# A nanobody against a pathogenicity locus protein from Bacillaceae

The surface this nanobody covered on its target, a pathogenicity locus protein from Bacillaceae, was made of short helical segments and the loops between them. Aliphatic side chains lay at its centre, with acidic residues to one side and basic ones to the other.

Target sequence: MKTKSMKRPKLPLTTEEKALLRKVKLKISDISRVDAEDLAIIINASYERALTLRGLAQFQMIPSIGVRLSEDLVYKLELYHLNDMKKMDGATLLNQLEEKLGYWTDPCVEDQLRCVIHHANHPNSDKQWHDFTDERKAFRKEYGYPISRPRKAWHDKRDG

Starting nanobody: QVQLQESGGGLVQAGGSLRLSCAASRSLNRSVDINWYRQPPGMQRELVATIDGLDKTKYADSVKGRFTISRDRARNTVYLQMNSLKPEDTGVYYCNARLYVRFSGEELDYWGQGTQVTVSS

Residues are numbered sequentially along each chain, without an antibody numbering scheme. All structures were computed, and every effect on binding is a prediction model's judgement of the interface rather than a measurement.

At the start, the binder's CDR3 laid L99, V101, L108 and Y110 across the target's V24, I41 and I42, while its tip reached the stretch from K25 to V34. CDR1 faced the target's acidic D35, E37 and D38. Each variant was made from the running best and compared with it.

## The acidic patch and the CDR3 tip

N29S+S104T yielded a binder predicted to grip the target far more firmly than the starting design. In CDR1, S29 gave up the asparagine's hydrogen bond to the target's D35 but kept the one to D38. In CDR3, T104 preserved the serine's bond to the backbone of the target's V24 and extended its packing from K25 to V24 and L26. Threonine adds a methyl without losing the hydroxyl, which may have helped, although neither mutation was tested alone. Both were carried forward.

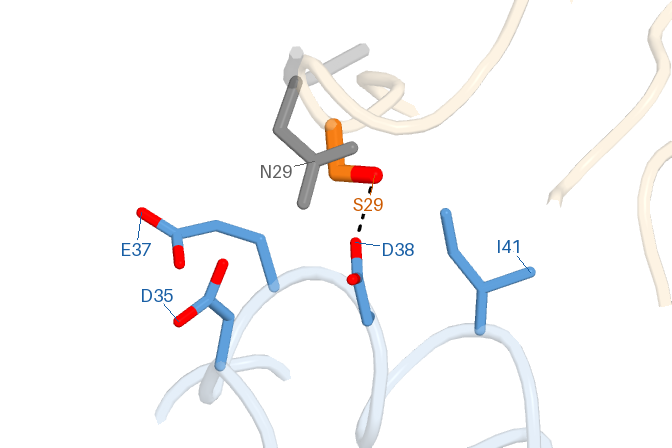
N29S beside the target's D35, E37, D38 and I41, with the old side chain gray, the new one orange and target residues blue. In every panel, a dashed line is a polar contact in that particular model; only those that persist from model to model count as bonds in the text.

By the model's reckoning, the R30L+S31A variant was a far weaker binder than the running best. It could not be placed reliably on the target. The binder's R30 had made no consistent contact, whereas S31 had hydrogen-bonded to the target's D38. Losing that hydroxyl, or a positive charge near an acidic patch, could have been responsible.

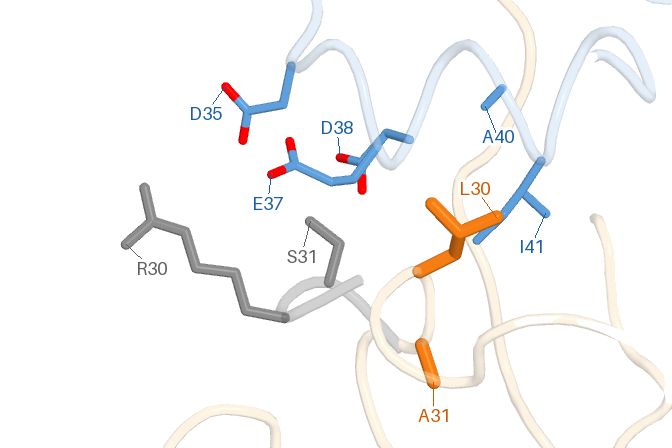
R30L+S31A laid onto the earlier design's pose, near the target's D35, E37 and D38.

Put simply, F103V made this binder stick more tightly in the prediction. The phenylalanine at the CDR3 tip had rested against the target's R33 and V34, while valine touched L26, D30 and R33. A compact hydrophobic group seemed to settle more easily against the leucine and the aliphatic parts of its charged neighbours. N29S+F103V+S104T became the running best.

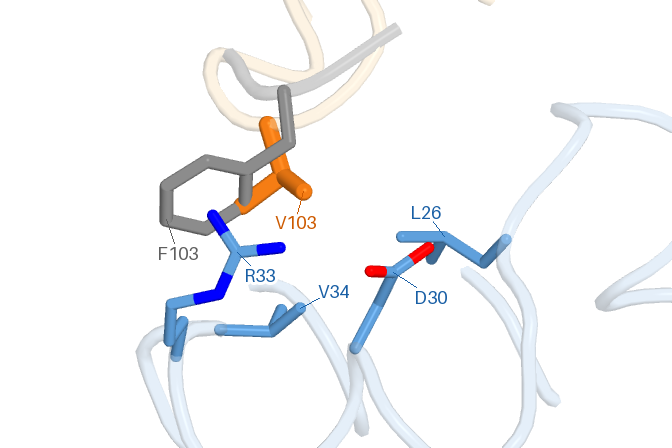
F103V among the target's L26, D30, R33 and V34.

L99Y+T104L gave a binder expected to hold the target far less firmly, and the model found no dependable arrangement for the complex. The binder's L99 had nestled against the target's D38, I41 and I42, where tyrosine would add bulk and a polar group. Leucine at 104 had no hydroxyl to offer the target's V24 backbone. Either change might have disrupted the fit.

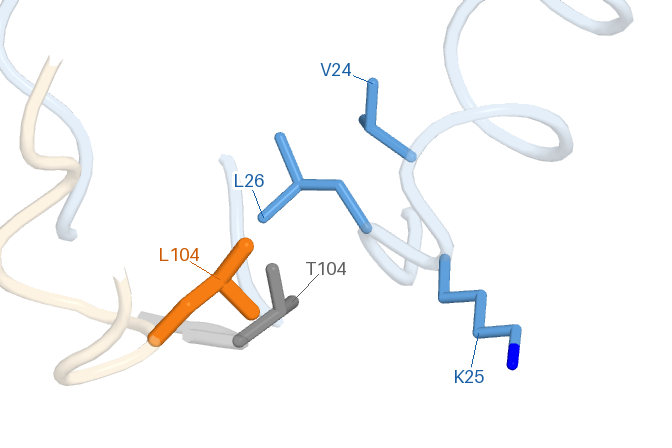
T104L near the target's V24, K25 and L26.

## The rim around the target's I41 and I42

The model judged S29H+L108I a far weaker binder than the running best. H29 reached the target's E37 backbone and I41, but lost the serine's hydrogen bond to D38. I108 touched the target's V24 and I42 as leucine had, yet the binder's V101 came away from V24, L26 and I42. New contacts from the binder's Q1 apparently did not make up for these losses.

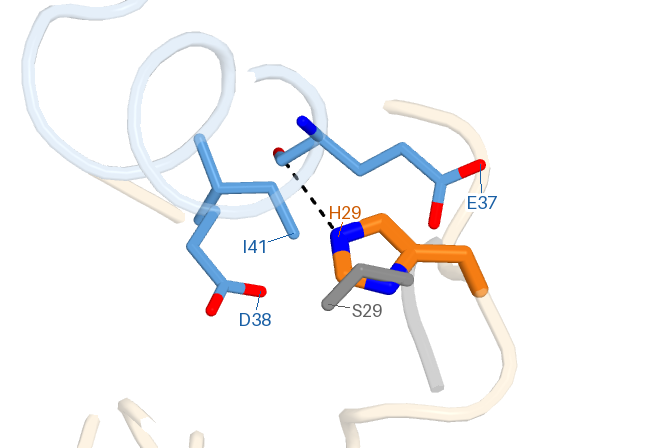
S29H beside the target's E37, D38 and I41.

R26P+Y110F left the binder sticking about as well as before, according to the prediction. The binder's R26 had hydrogen-bonded to the backbone of the target's A40 and A45 and leaned on A40 and I41, and proline kept none of this. F110 still met I41, suggesting that the ring did not need its hydroxyl for that contact. The contacts did not explain why losing the arginine cost so little, and neither mutation was kept.

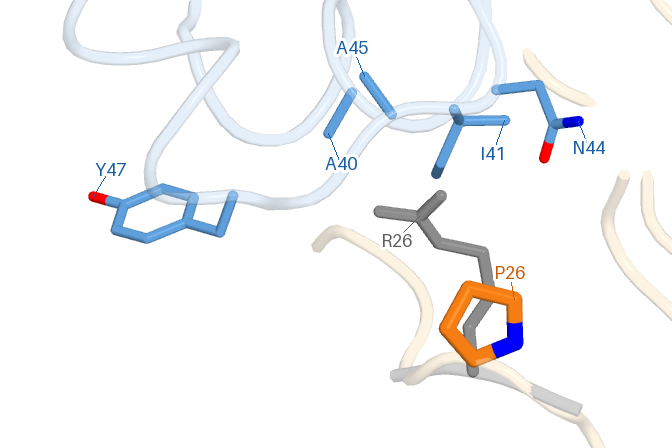
R26P near the target's A40, I41, N44 and A45.

S31T+Y110Q produced a binder with a looser predicted grip than the running best. T31 retained the hydrogen bond to the target's D38 and added some packing there, while Q110 no longer held I41. The missing aromatic ring was the likelier cause, since glutamine makes a poor cover for isoleucine, but the pairing left this unproven.

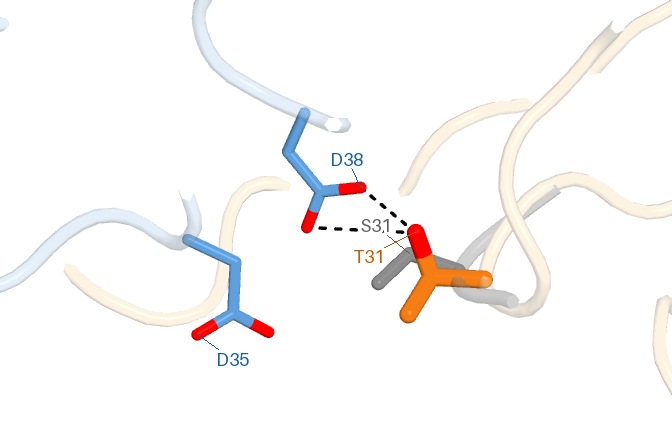
S31T beside the target's D35 and D38.

## The V24 backbone, the hydrophobic centre and their flanks

By the model's estimate, T104W was a far weaker binder. Tryptophan touched only the target's L26, giving up K25 and the hydrogen bond to the V24 backbone. The binder's V101 also lost the target's V24 and L26, and L99 lost I41. The small hydroxyl-bearing residue may therefore have been anchoring the loop so that its neighbours could seat properly.

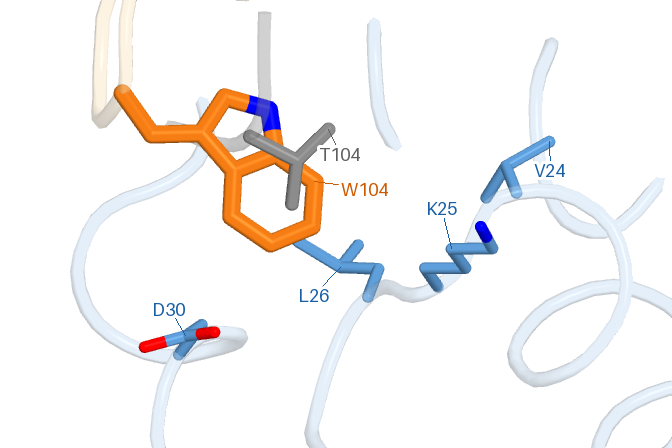
T104W against the target's V24, K25, L26 and D30.

L99I made the binder stick less tightly in the model. Isoleucine kept the target's D38 and I41 but missed I42, and the binder's Y110 slipped off I41. The two residues are isomers, so shape was the probable issue: branching close to the backbone filled this space differently.

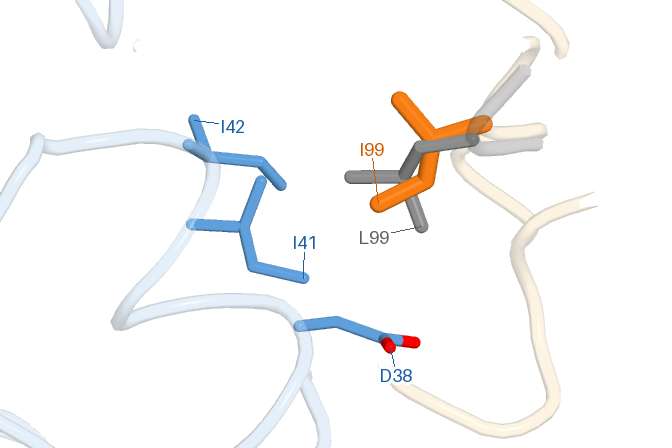
L99I facing the target's D38, I41 and I42.

S29R yielded a binder computed to grip less firmly than the running best. Arginine formed a salt bridge with the target's E37 but abandoned D38, and the binder's R26 lost its bond to the A40 backbone. An exposed ion pair was apparently a poor exchange for serine's short hydrogen bond, even on an acidic surface.

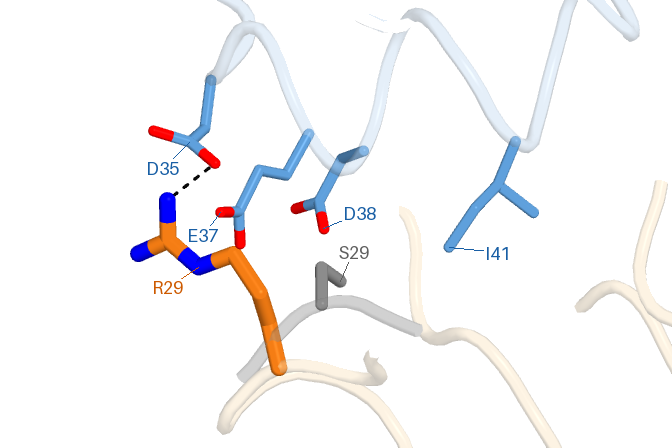
S29R beside the target's D35, E37, D38 and I41.

The V32I+T104I variant came out of the calculation as a weaker binder. In CDR1, I32 made proper contact with the target's I41, which valine had only grazed. I104 kept the target's L26 but lost K25 and the V24 backbone bond, and the binder's L99 and V101 shed the same contacts as with T104W. Isoleucine shares threonine's branching, so the repeated pattern pointed toward the missing hydroxyl, though I32 may have contributed.

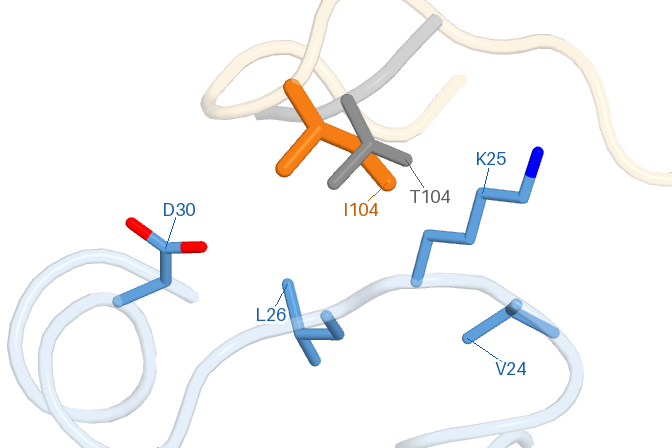
T104I near the target's V24, K25, L26 and D30.

## The L26 to V34 stretch and the adjoining core

L99F+V103Q loosened the binder's predicted hold. F99 met the same target residues as leucine, although the binder's Y110 lost I41. Q103 stayed on the target's L26 and hydrogen-bonded to the R33 backbone, but traded packing against D30 and R33 for V34. The new bond did not rescue the pair, and the cost could not be assigned to either mutation.

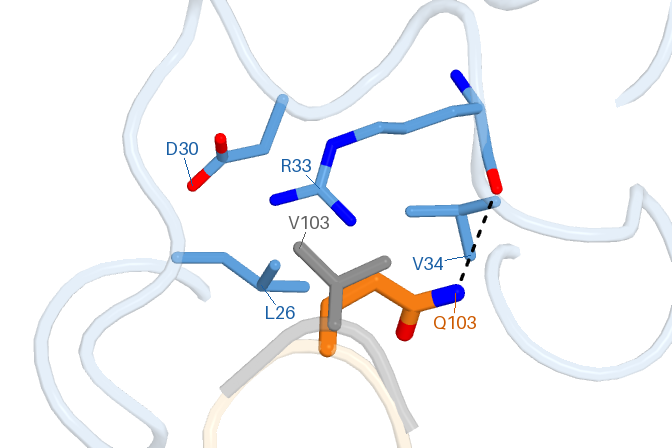
V103Q among the target's L26, D30, R33 and V34.

V103E gave a binder expected to grip less firmly than the running best. Like glutamine, glutamate touched the target's L26 and V34 and left D30 and R33. It formed no salt bridge with R33, so a charge had come to a partly hydrophobic site with no evident partner. Phenylalanine had also reached V34, suggesting that longer side chains missed the niche valine occupied.

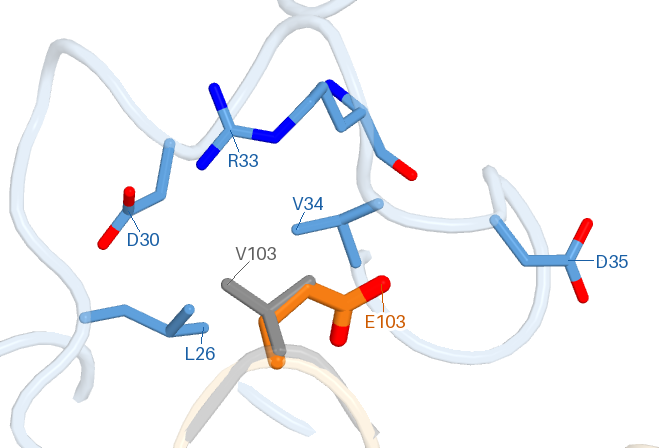
V103E near the target's L26, D30, R33, V34 and D35.

In the model's view, L108W was a weaker binder. The indole kept the target's V24 and reached K23, but gave up I42. The binder's L99 lost I41 and its V101 lost the target's V24 and L26, while Q1 gained contacts. The large ring seemed to unsettle the central packing more than it added at the edge.

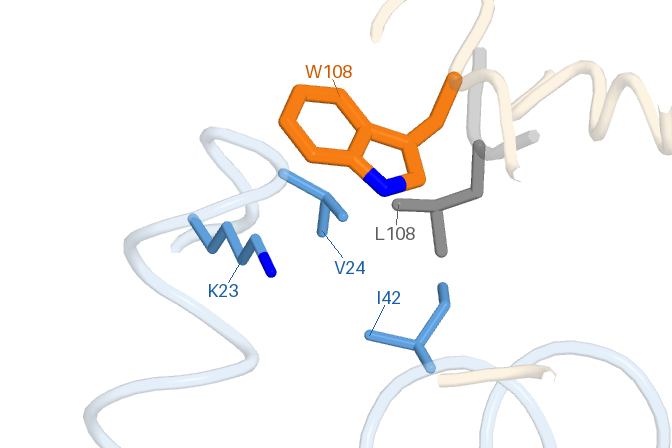
L108W beside the target's K23, V24 and I42.

## CDR1 and the central face

R26L was predicted to make the binder stick less tightly. Leucine could not reproduce arginine's hydrogen bonds to the backbone of the target's A40 and A45, and made no lasting contact of its own. Those bonds probably had some value, but R26P+Y110F had lost them without a clear penalty, so they were not the whole explanation.

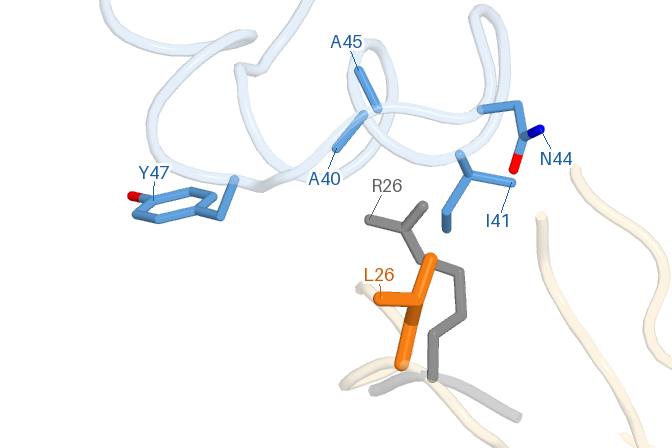
The binder's R26L near the target's A40, I41, N44 and A45.

S31R+V101W yielded a binder with a far weaker computed grip and no trustworthy placement on the target. The binder's S31 had bonded to the target's D38, and V101 had fitted among V24, L26 and I42. Both replacements were much larger, so crowding at either site was plausible.

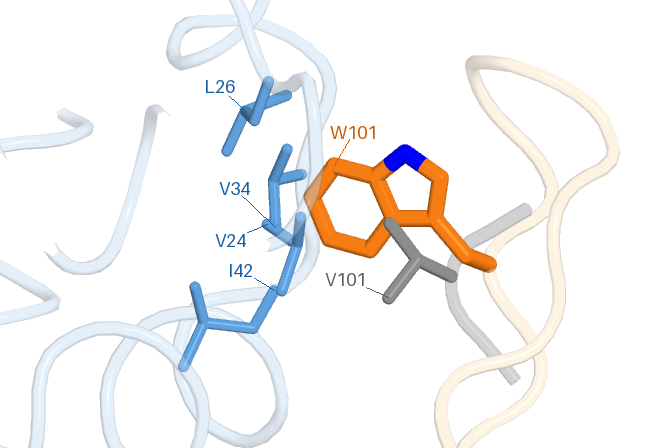
V101W among the target's V24, L26, V34 and I42.

By the model's reckoning, R26G+S31I was a far weaker binder than the running best. Neither new residue held the target, so the bonds to A40, A45 and D38 disappeared and the nanobody shifted. Its S29 moved its hydrogen bond from the target's D38 to E37, and L99 lost I42. Removing these polar anchors together may have let CDR1 slide.

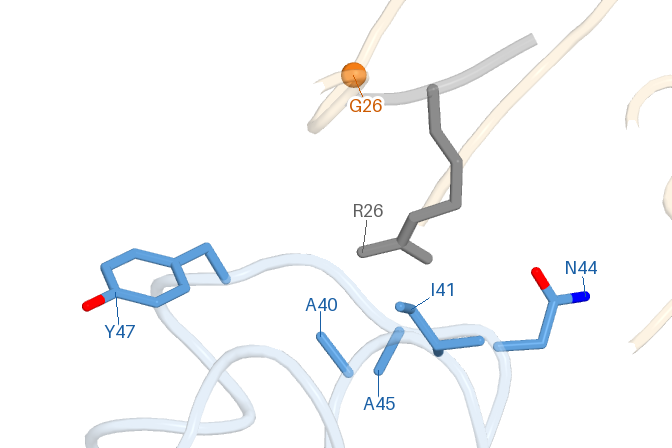
R26G near the target's A40, I41, N44 and A45.

L99V reduced the predicted tightness of binding. Valine only brushed the target's I41, where leucine had spanned D38, I41 and I42. As with L99I, a side chain branched near the backbone appeared unable to reach across the patch.

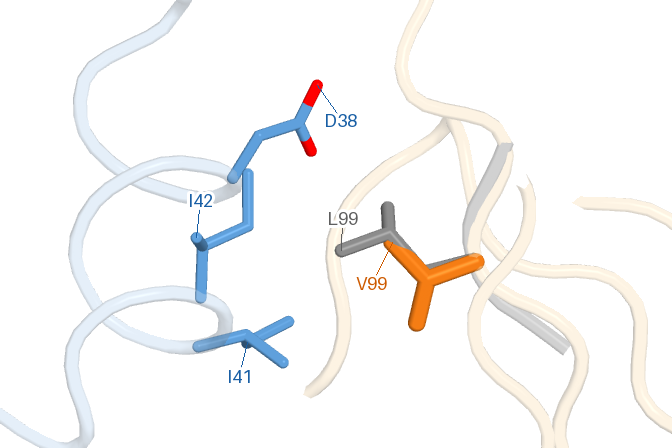
L99V facing the target's D38, I41 and I42.

## The complex as a whole

The best design overall was N29S+F103V+S104T. It was predicted to bind far more strongly than the starting nanobody, and its interface was modelled with confidence.

Its sequence: QVQLQESGGGLVQAGGSLRLSCAASRSLSRSVDINWYRQPPGMQRELVATIDGLDKTKYADSVKGRFTISRDRARNTVYLQMNSLKPEDTGVYYCNARLYVRVTGEELDYWGQGTQVTVSS

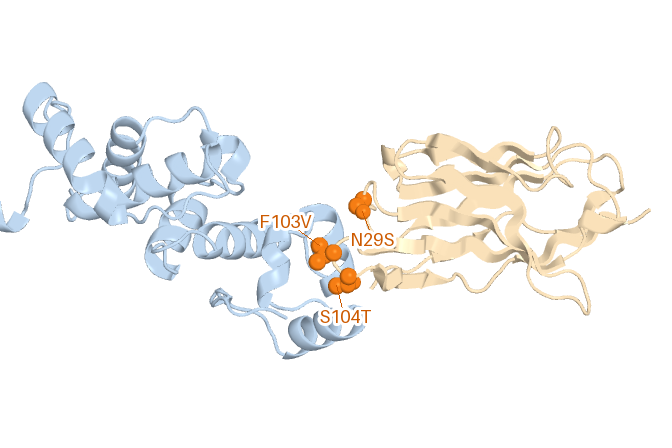
The whole final complex, with the target pale blue, the binder pale orange and side chains that differ from the start as orange spheres.

## What this target wants from a binder

The predictions favored modest aliphatic side chains over the target's V24, L26, I41 and I42, supplied by the binder's L99, V101 and L108. Leucine suited position 99 better than isoleucine or valine, and an aromatic ring at 110 kept I41 covered. At the CDR3 tip, they favored compact valine at 103 and threonine at 104, whose hydroxyl bonded to the target's V24 backbone. The binder's E106 paired with the target's K25, but was never varied.

In CDR1, the predictions favored small hydroxyl-bearing residues at 29 and 31 that could hydrogen-bond to the target's D38, although 31 was only ever changed alongside another position. Arginine was preferred to leucine at 26, but did not appear indispensable. They argued against tryptophan at 104 or 108, long or charged residues at 29 and 103, and new peripheral contacts that came at the expense of the central packing or the bonds to D38 and V24.